The target is an antibiotic biosynthesis monooxygenase from Mesorhizobium.

Target sequence: MSKINQTVNGGSVFRVDKFVVPAGAREEILAKVRTTHELLRLQHGFVQDFLLEQFSGPGEFNLVTIVEWESQAAVDNVVPIVKDAHER

Starting nanobody, numbered sequentially along its chain: QVQLQESGGGLVQAGGSLRLSCAASGRTVRNDTMGWYRQAPGKERELVATILAYDITYYADSVRGRFTIARDNAKNTVYLQMNSLNPEDTAVYYCNAILYDPNTGRPEDYWGQGTQVTVSS

Predicted starting complex, target first:
């Protein structure tokens, strides 16, 4: 079982991913992240999502994504689906 | 403490293939941003490939279509498969991980010692 970067709050589970995006790769990586979130929105247990781009100084955590899920099981089920889609 | 150990470098003829490995120890690197950089003599270190959360990947234009980055979480290891090598790929290749420090809340870069790849004509 893989561990994921997340915060648990009551019944909901929040998955938080932090990306340090190379300067020349911004547009390509953002497009891939948006496409991934389109897939996440279709999955069972999805509640809502946020894509947050950091604009401050040193560029740490250039992009933060947050996805709320109904349960840990929903999170666990989606990871292999997303990885398989990216391999195609 | 976190350590990254590269392996798999060596001498290869142009057109050949080579697979680099980066084994992480001291911490699980399951969904963290990891990547490969390279530095040829007299040149700046440059990004080659990176793998991010959800295994989203990015490649420098010079290697796109020839190199593949992948991770094996069971082995806590990231790989760089290098195909169709040419002499311009000759460099020291460094593994990088960006890991979140729970005490400071900031990401920190970790680097391996490097592994030499030499492509002869």

All structures and binding outcomes here are computed predictions, and none has been measured in an experiment.

Step 1. The starting nanobody is the first parent sequence. Its Leu52 rests on target Phe19 and Ile29, and its Ile56 on target Lys32, Val33 and His86. What follows from mutating Leu52 to Ser and Ile56 to Val, both in CDR2?

Result. The pair is predicted to be very harmful, leaving no reliable binding geometry. Shrinking these side chains probably removes hydrophobic packing, though neither mutation can be blamed alone.

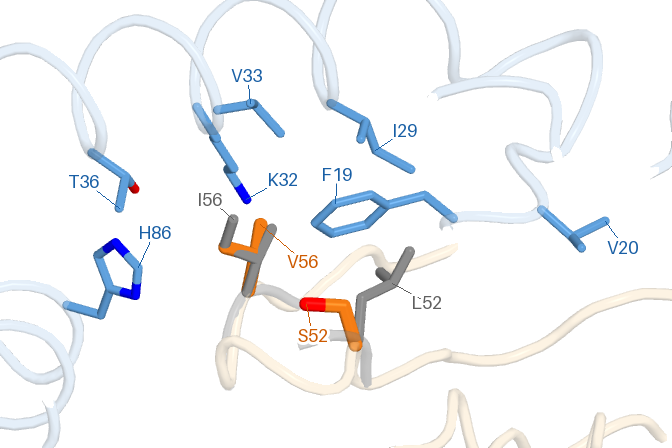
Leu52 to Ser and Ile56 to Val are laid onto the parent pose, with old side chains gray, new ones orange and target residues, including Phe19, Ile29 and Val33, blue. Here and below, any dashes link polar atoms that lie close in one sampled model; the text goes by what most predictions agree on, which may be fewer bonds.

Step 2. Tyr58 in CDR2 lies against target Ala25, Glu28 and Ile29, while Pro107 in CDR3 meets target Glu60 and Phe61. How does the binder fare with Tyr58 to Lys and Pro107 to Ala?

Result. These mutations are also predicted to be very harmful, and the binder cannot be placed with confidence. Losing a broad ring against the target helix may contribute, as may losing the proline.

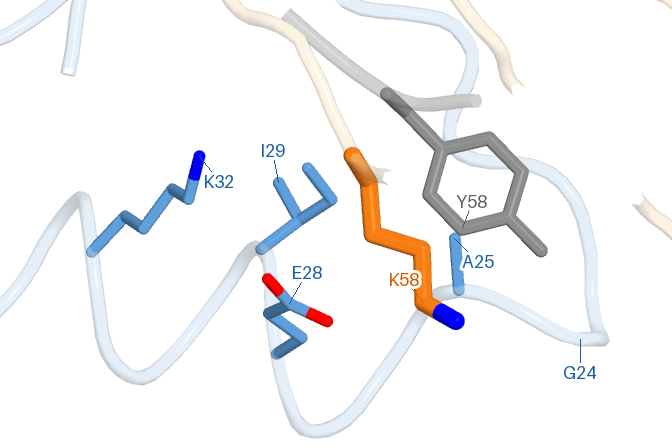
Tyr58 to Lys is shown near target Ala25, Glu28 and Ile29.

Step 3. What does Pro107 to Ala do alone, at that contact with target Glu60 and Phe61?

Result. It is predicted to be harmful, again with an uncertain pose. Proline may supply both packing and loop stiffness. The larger loss in step 2 suggests that Tyr58 to Lys adds its own cost.

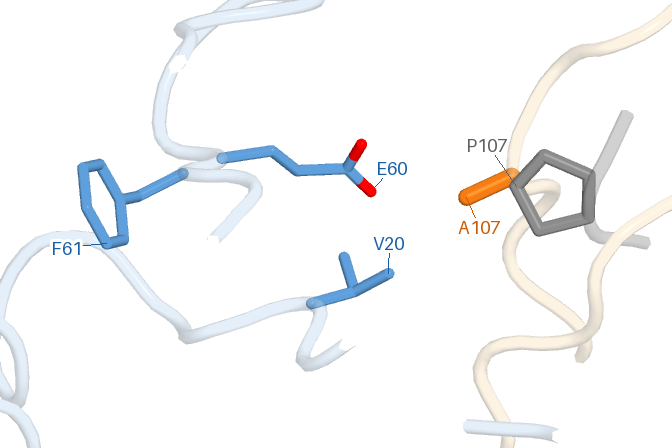
Pro107 to Ala appears beside target Val20, Glu60 and Phe61.

Step 4. Thr57 in CDR2 makes a backbone hydrogen bond to target Lys32. What is the effect of Thr57 to Trp?

Result. The mutation is predicted to be harmless but brings no clear gain, so the parent sequence stays. Trp57 keeps the bond and leans on Lys32, while binder Asp55 gains a salt bridge to target Lys83. A bond made through the backbone plausibly leaves the side chain free to vary.

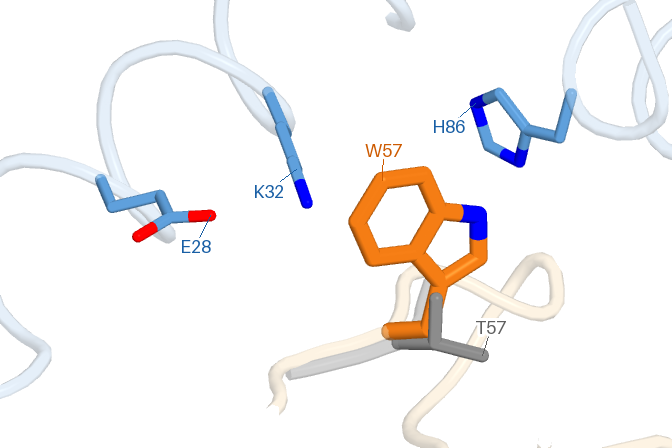
Thr57 to Trp is drawn with target Glu28, Lys32 and His86.

Step 5. Arg106 in CDR3 forms a salt bridge with target Glu60. What comes of Arg106 to Leu?

Result. Leucine is predicted to be harmful here. It finds no lasting contact with the target, probably because an uncharged side chain offers the acidic Glu60 little attraction.

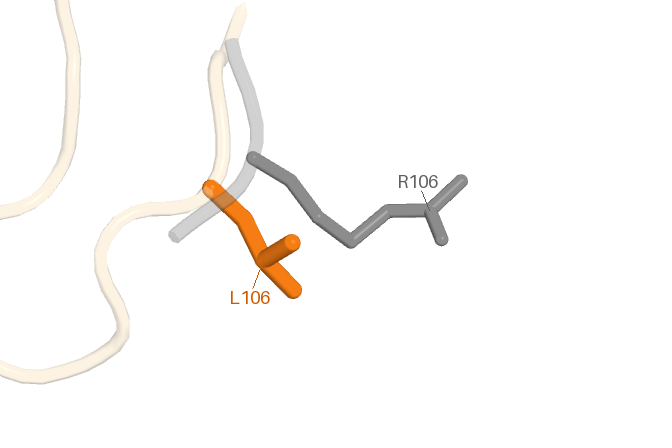
Arg106 to Leu is shown with the old binder laid onto the new pose and no target residue near enough to draw.

Step 6. At the same salt bridge to target Glu60, what about Arg106 to Lys?

Result. This exchange is predicted to be neutral, and arginine is retained. Lys106 only grazes Glu60, so the comparison with leucine suggests that a nearby positive charge matters more than a precise salt bridge.

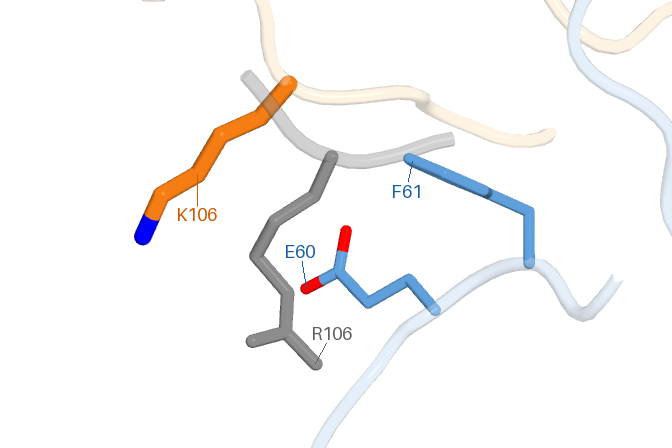
Arg106 to Lys appears with target Glu60 and Phe61.

Step 7. Tyr100 in CDR3 sits against target Phe61. How does Tyr100 to Met affect the design?

Result. The effect is predicted to be harmful, and no dependable pose emerges. Flexible methionine may replace the ring poorly in this parent sequence, but without trustworthy contacts the cause remains open.

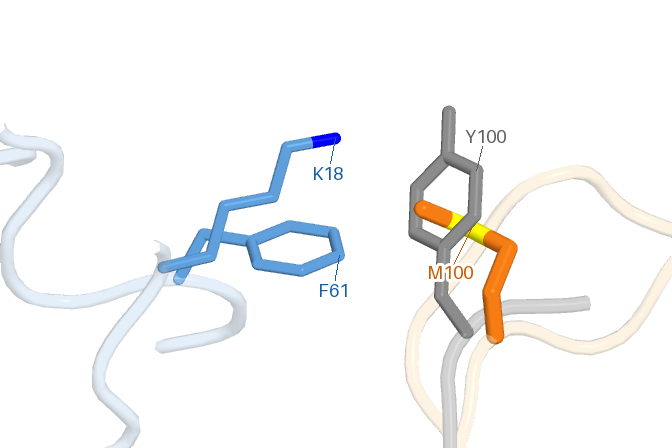
Tyr100 to Met is laid onto the parent pose near target Lys18 and Phe61.

Step 8. Tyr54 in CDR2 nestles among target Arg15, Thr36, Leu40 and Val82, with a hydrogen bond to Arg15 and a backbone hydrogen bond to target His86. What happens with Tyr54 to Asp?

Result. Aspartate is predicted to be severely harmful, leaving the binder without a convincing placement. Although it could in principle pair with Arg15, a short, charged side chain probably cannot fill this largely nonpolar site and is costly to bury.

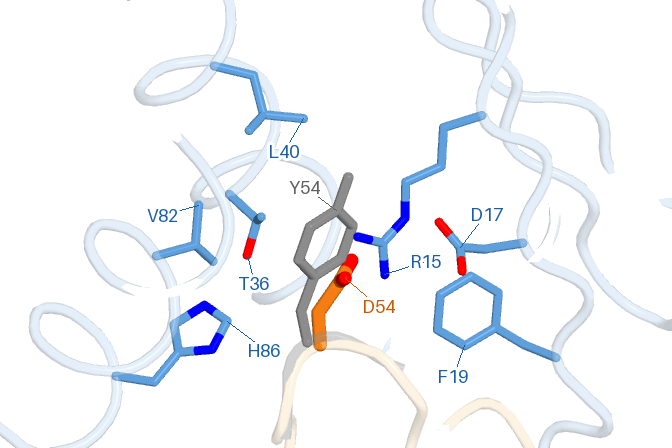
Tyr54 to Asp is laid onto the parent pose among target Arg15, Thr36, Leu40 and Val82.

Step 9. Asn31 in CDR1 brushes target Arg15, and binder Arg106 pairs with target Glu60. What do Asn31 to Gln and Arg106 to Tyr do together?

Result. The combination is predicted to be harmful, so the starting nanobody remains the parent sequence. The pose shifts, Gln31 skims target Arg15, Asp17 and Val79, and Tyr106 has no stable partner. Losing the positive charge would fit steps 5 and 6, though glutamine may share the blame.

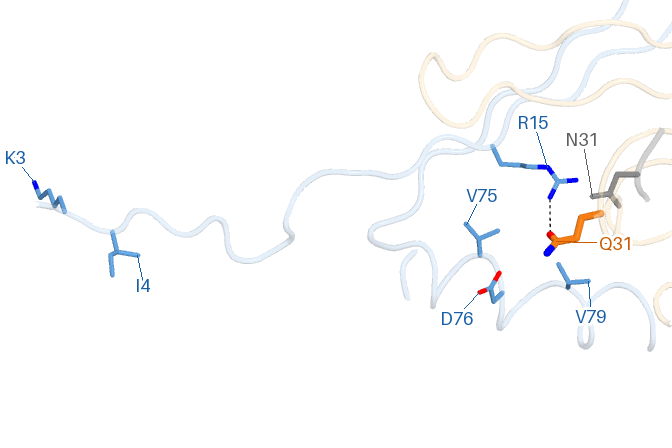
Asn31 to Gln is shown with target residues including Arg15, Asp76 and Val79.

Step 10. Asp55 in CDR2 has only faint contact with target Lys83 and His86, while Tyr100 in CDR3 rests on target Phe61. What follows from Asp55 to Trp with Tyr100 to Phe?

Result. Together they are predicted to be very helpful, and both enter the parent sequence. In a shifted pose, Trp55 lies against target Val79 and Lys83, Phe100 meets target Met1 and Lys18, and binder Ile56 leaves target His86. The indole plausibly covers valine and the hydrocarbon stem of lysine better than aspartate does, but the gain cannot be assigned to either mutation alone.

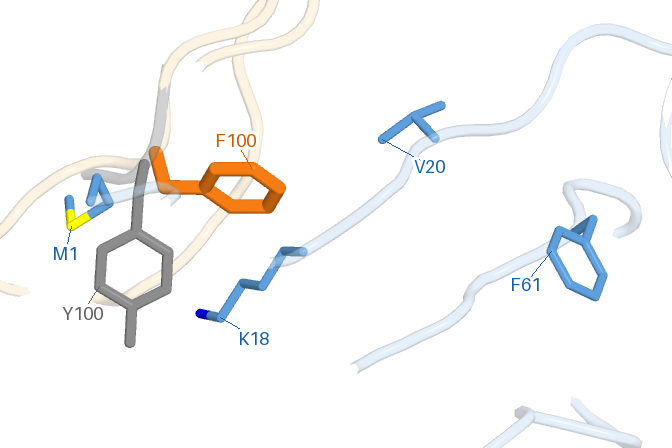
Tyr100 to Phe is drawn with target Met1, Lys18, Val20 and Phe61.

Step 11. In the new parent sequence, Asn31 in CDR1 lightly touches target Ser2, Arg15 and Asp17. What does Asn31 to Gln do by itself?

Result. It is predicted to be very harmful and is dropped. Gln31 retains just a glancing contact with Arg15. The longer side chain may misplace its amide, but such faint contacts do not explain so large a loss.

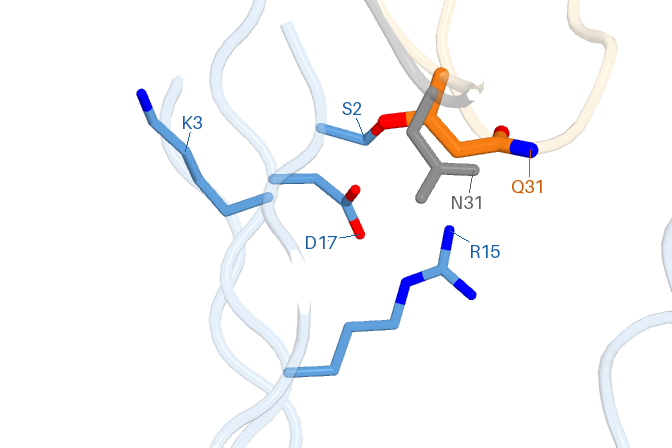
Asn31 to Gln appears near target Ser2, Lys3, Arg15 and Asp17.

Step 12. Tyr54 in CDR2 now packs among target Arg15, Phe19, Thr36, Leu40 and Val82. How does Tyr54 to Trp fare?

Result. Tryptophan is predicted to be helpful and is carried forward. It gives up Phe19, keeps the other partners and reaches target Val78 and Val79, adding a hydrogen bond to target Asp17 and a backbone one to His86. Binder Trp55 also gains contact with His86, and binder Phe100 with target Val20. The larger ring probably fills the nonpolar site more fully while offering a hydrogen bond donor, neither of which aspartate can do.

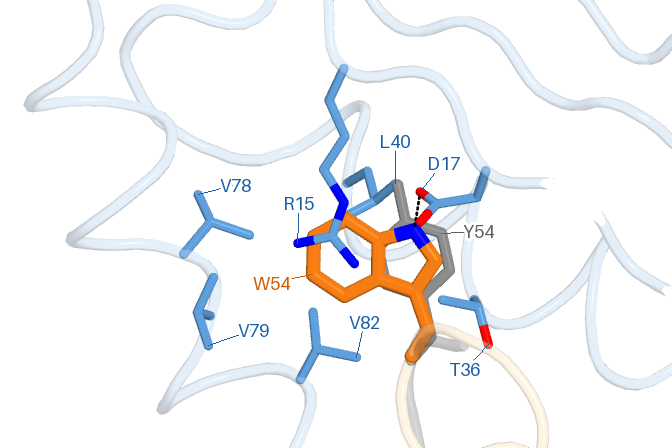
Tyr54 to Trp is shown among target Arg15, Asp17, Leu40, Val78, Val79 and Val82.

Step 13. Leu52 in CDR2 still rests on target Phe19 and Ile29. What is the effect of Leu52 to Phe?

Result. This mutation is predicted to be helpful and joins the parent sequence. Phe52 keeps both partners and extends to target Pro22, while binder Thr33 gains packing against target Val20. A broader hydrophobic side chain seems to cover this patch better.

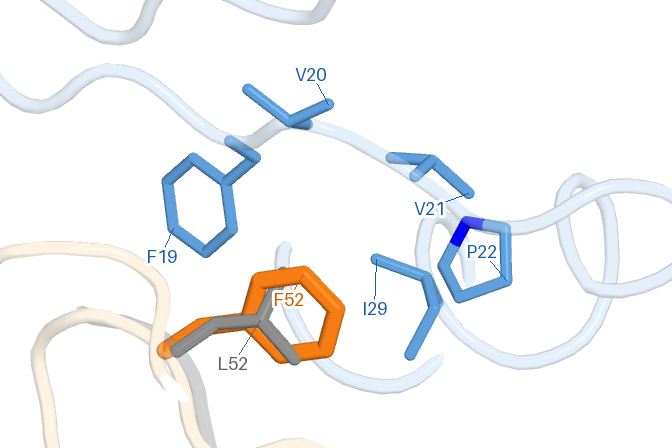
Leu52 to Phe is drawn with target Phe19, Val20, Pro22 and Ile29.

Step 14. Phe100 in CDR3 lies against target Lys18 and Val20. What comes of Phe100 to Asp?

Result. The swap is predicted to be harmless, with no real advantage, so phenylalanine stays. Asp100 forms a salt bridge with Lys18 and touches target Phe61. Binder Arg106 regains its salt bridge to target Glu60, and binder Pro107 meets target Gly59. Meanwhile, binder Thr33 loses its packing on Val20, and binder Ala53 and Ile56 leave target Phe19. New charge pairs appear to offset lost packing, so a ring is not essential here.

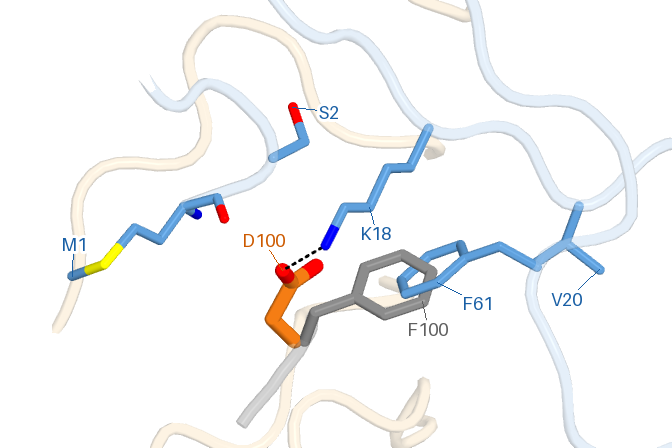
Phe100 to Asp appears beside target Lys18, Val20 and Phe61.

Step 15. Thr33 in CDR1 sits against target Val20 and hydrogen bonds to its backbone. What happens with Thr33 to Arg?

Result. Arginine is predicted to be neutral, and the parent sequence is unchanged. Arg33 preserves both interactions and also reaches target Pro22. The extra contact may be too modest to outweigh the cost of ordering a long side chain.

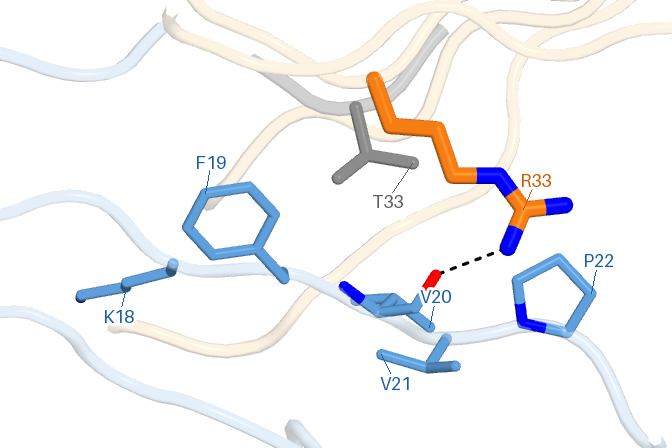
Thr33 to Arg is shown along target Lys18 through Pro22.

Step 16. Asn31 in CDR1 now hydrogen bonds to target Arg15, and Phe52 in CDR2 covers target Phe19, Pro22 and Ile29. What do Asn31 to Val and Phe52 to Ala do?

Result. The pair is predicted to be harmful and is not kept. Val31 makes no persistent contact, and Ala52 reaches only Phe19. Binder Thr33 loses its bond and packing with target Val20, although binder Trp55 gains target Val82. Both the missing amide and the reduced hydrophobic cover are plausible causes, and this step cannot separate them.

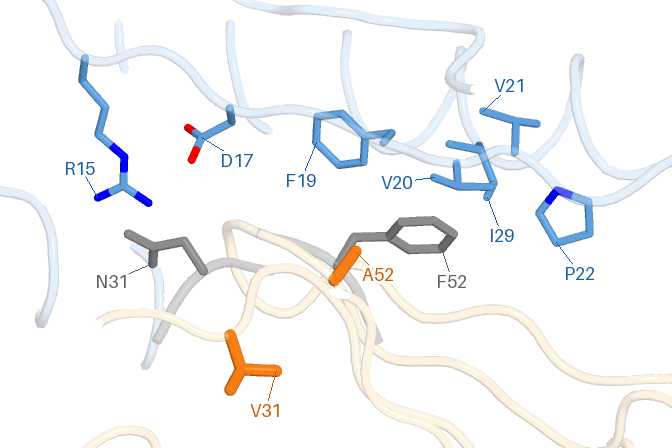
Asn31 to Val and Phe52 to Ala are drawn with target Arg15, Phe19, Pro22 and Ile29.

The best design overall comes from step 13. It carries Leu52 to Phe, Tyr54 to Trp, Asp55 to Trp and Tyr100 to Phe, and is predicted to be far better than the start, with a confidently modelled interface.

Final sequence: QVQLQESGGGLVQAGGSLRLSCAASGRTVRNDTMGWYRQAPGKERELVATIFAWWITYYADSVRGRFTIARDNAKNTVYLQMNSLNPEDTAVYYCNAILFDPNTGRPEDYWGQGTQVTVSS

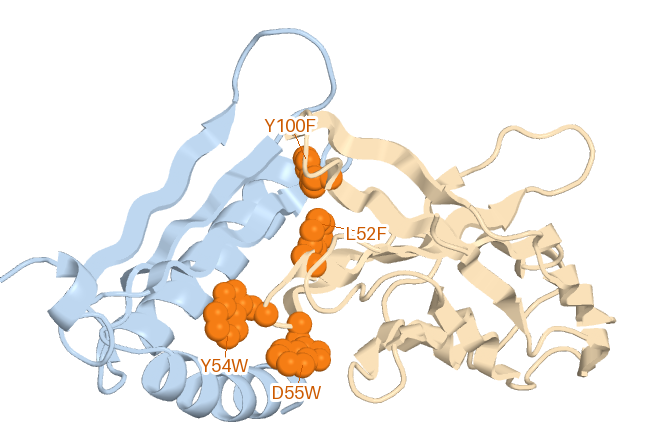
The whole final complex shows the target in pale blue, the binder in pale orange and side chains that differ from the start as orange spheres.

Against this target, the predictions favor an interface carried by large hydrophobic side chains in CDR2. Binder Phe52 covers target Phe19, Pro22 and Ile29. Binder Trp54 fills the site around target Leu40, Val78 and Val82 while bonding to Asp17. Binder Trp55 lies on target Val79, Lys83 and His86, though its benefit is seen only alongside Phe100. Binder Ile56 and Tyr58 also seem worth keeping, on the evidence of paired mutations.

Around that core, the predictions favor asparagine at binder position 31, near target Arg15, and a side chain at 33 that can bond to the backbone of target Val20. Binder position 57 accepts threonine or tryptophan, and position 100 accepts phenylalanine or aspartate beside target Lys18. In the starting pose, the binder does better with a positive charge at 106 and proline at 107, and worse with methionine at 100. The main things to avoid are small side chains at 52, aspartate at 54 and glutamine at 31.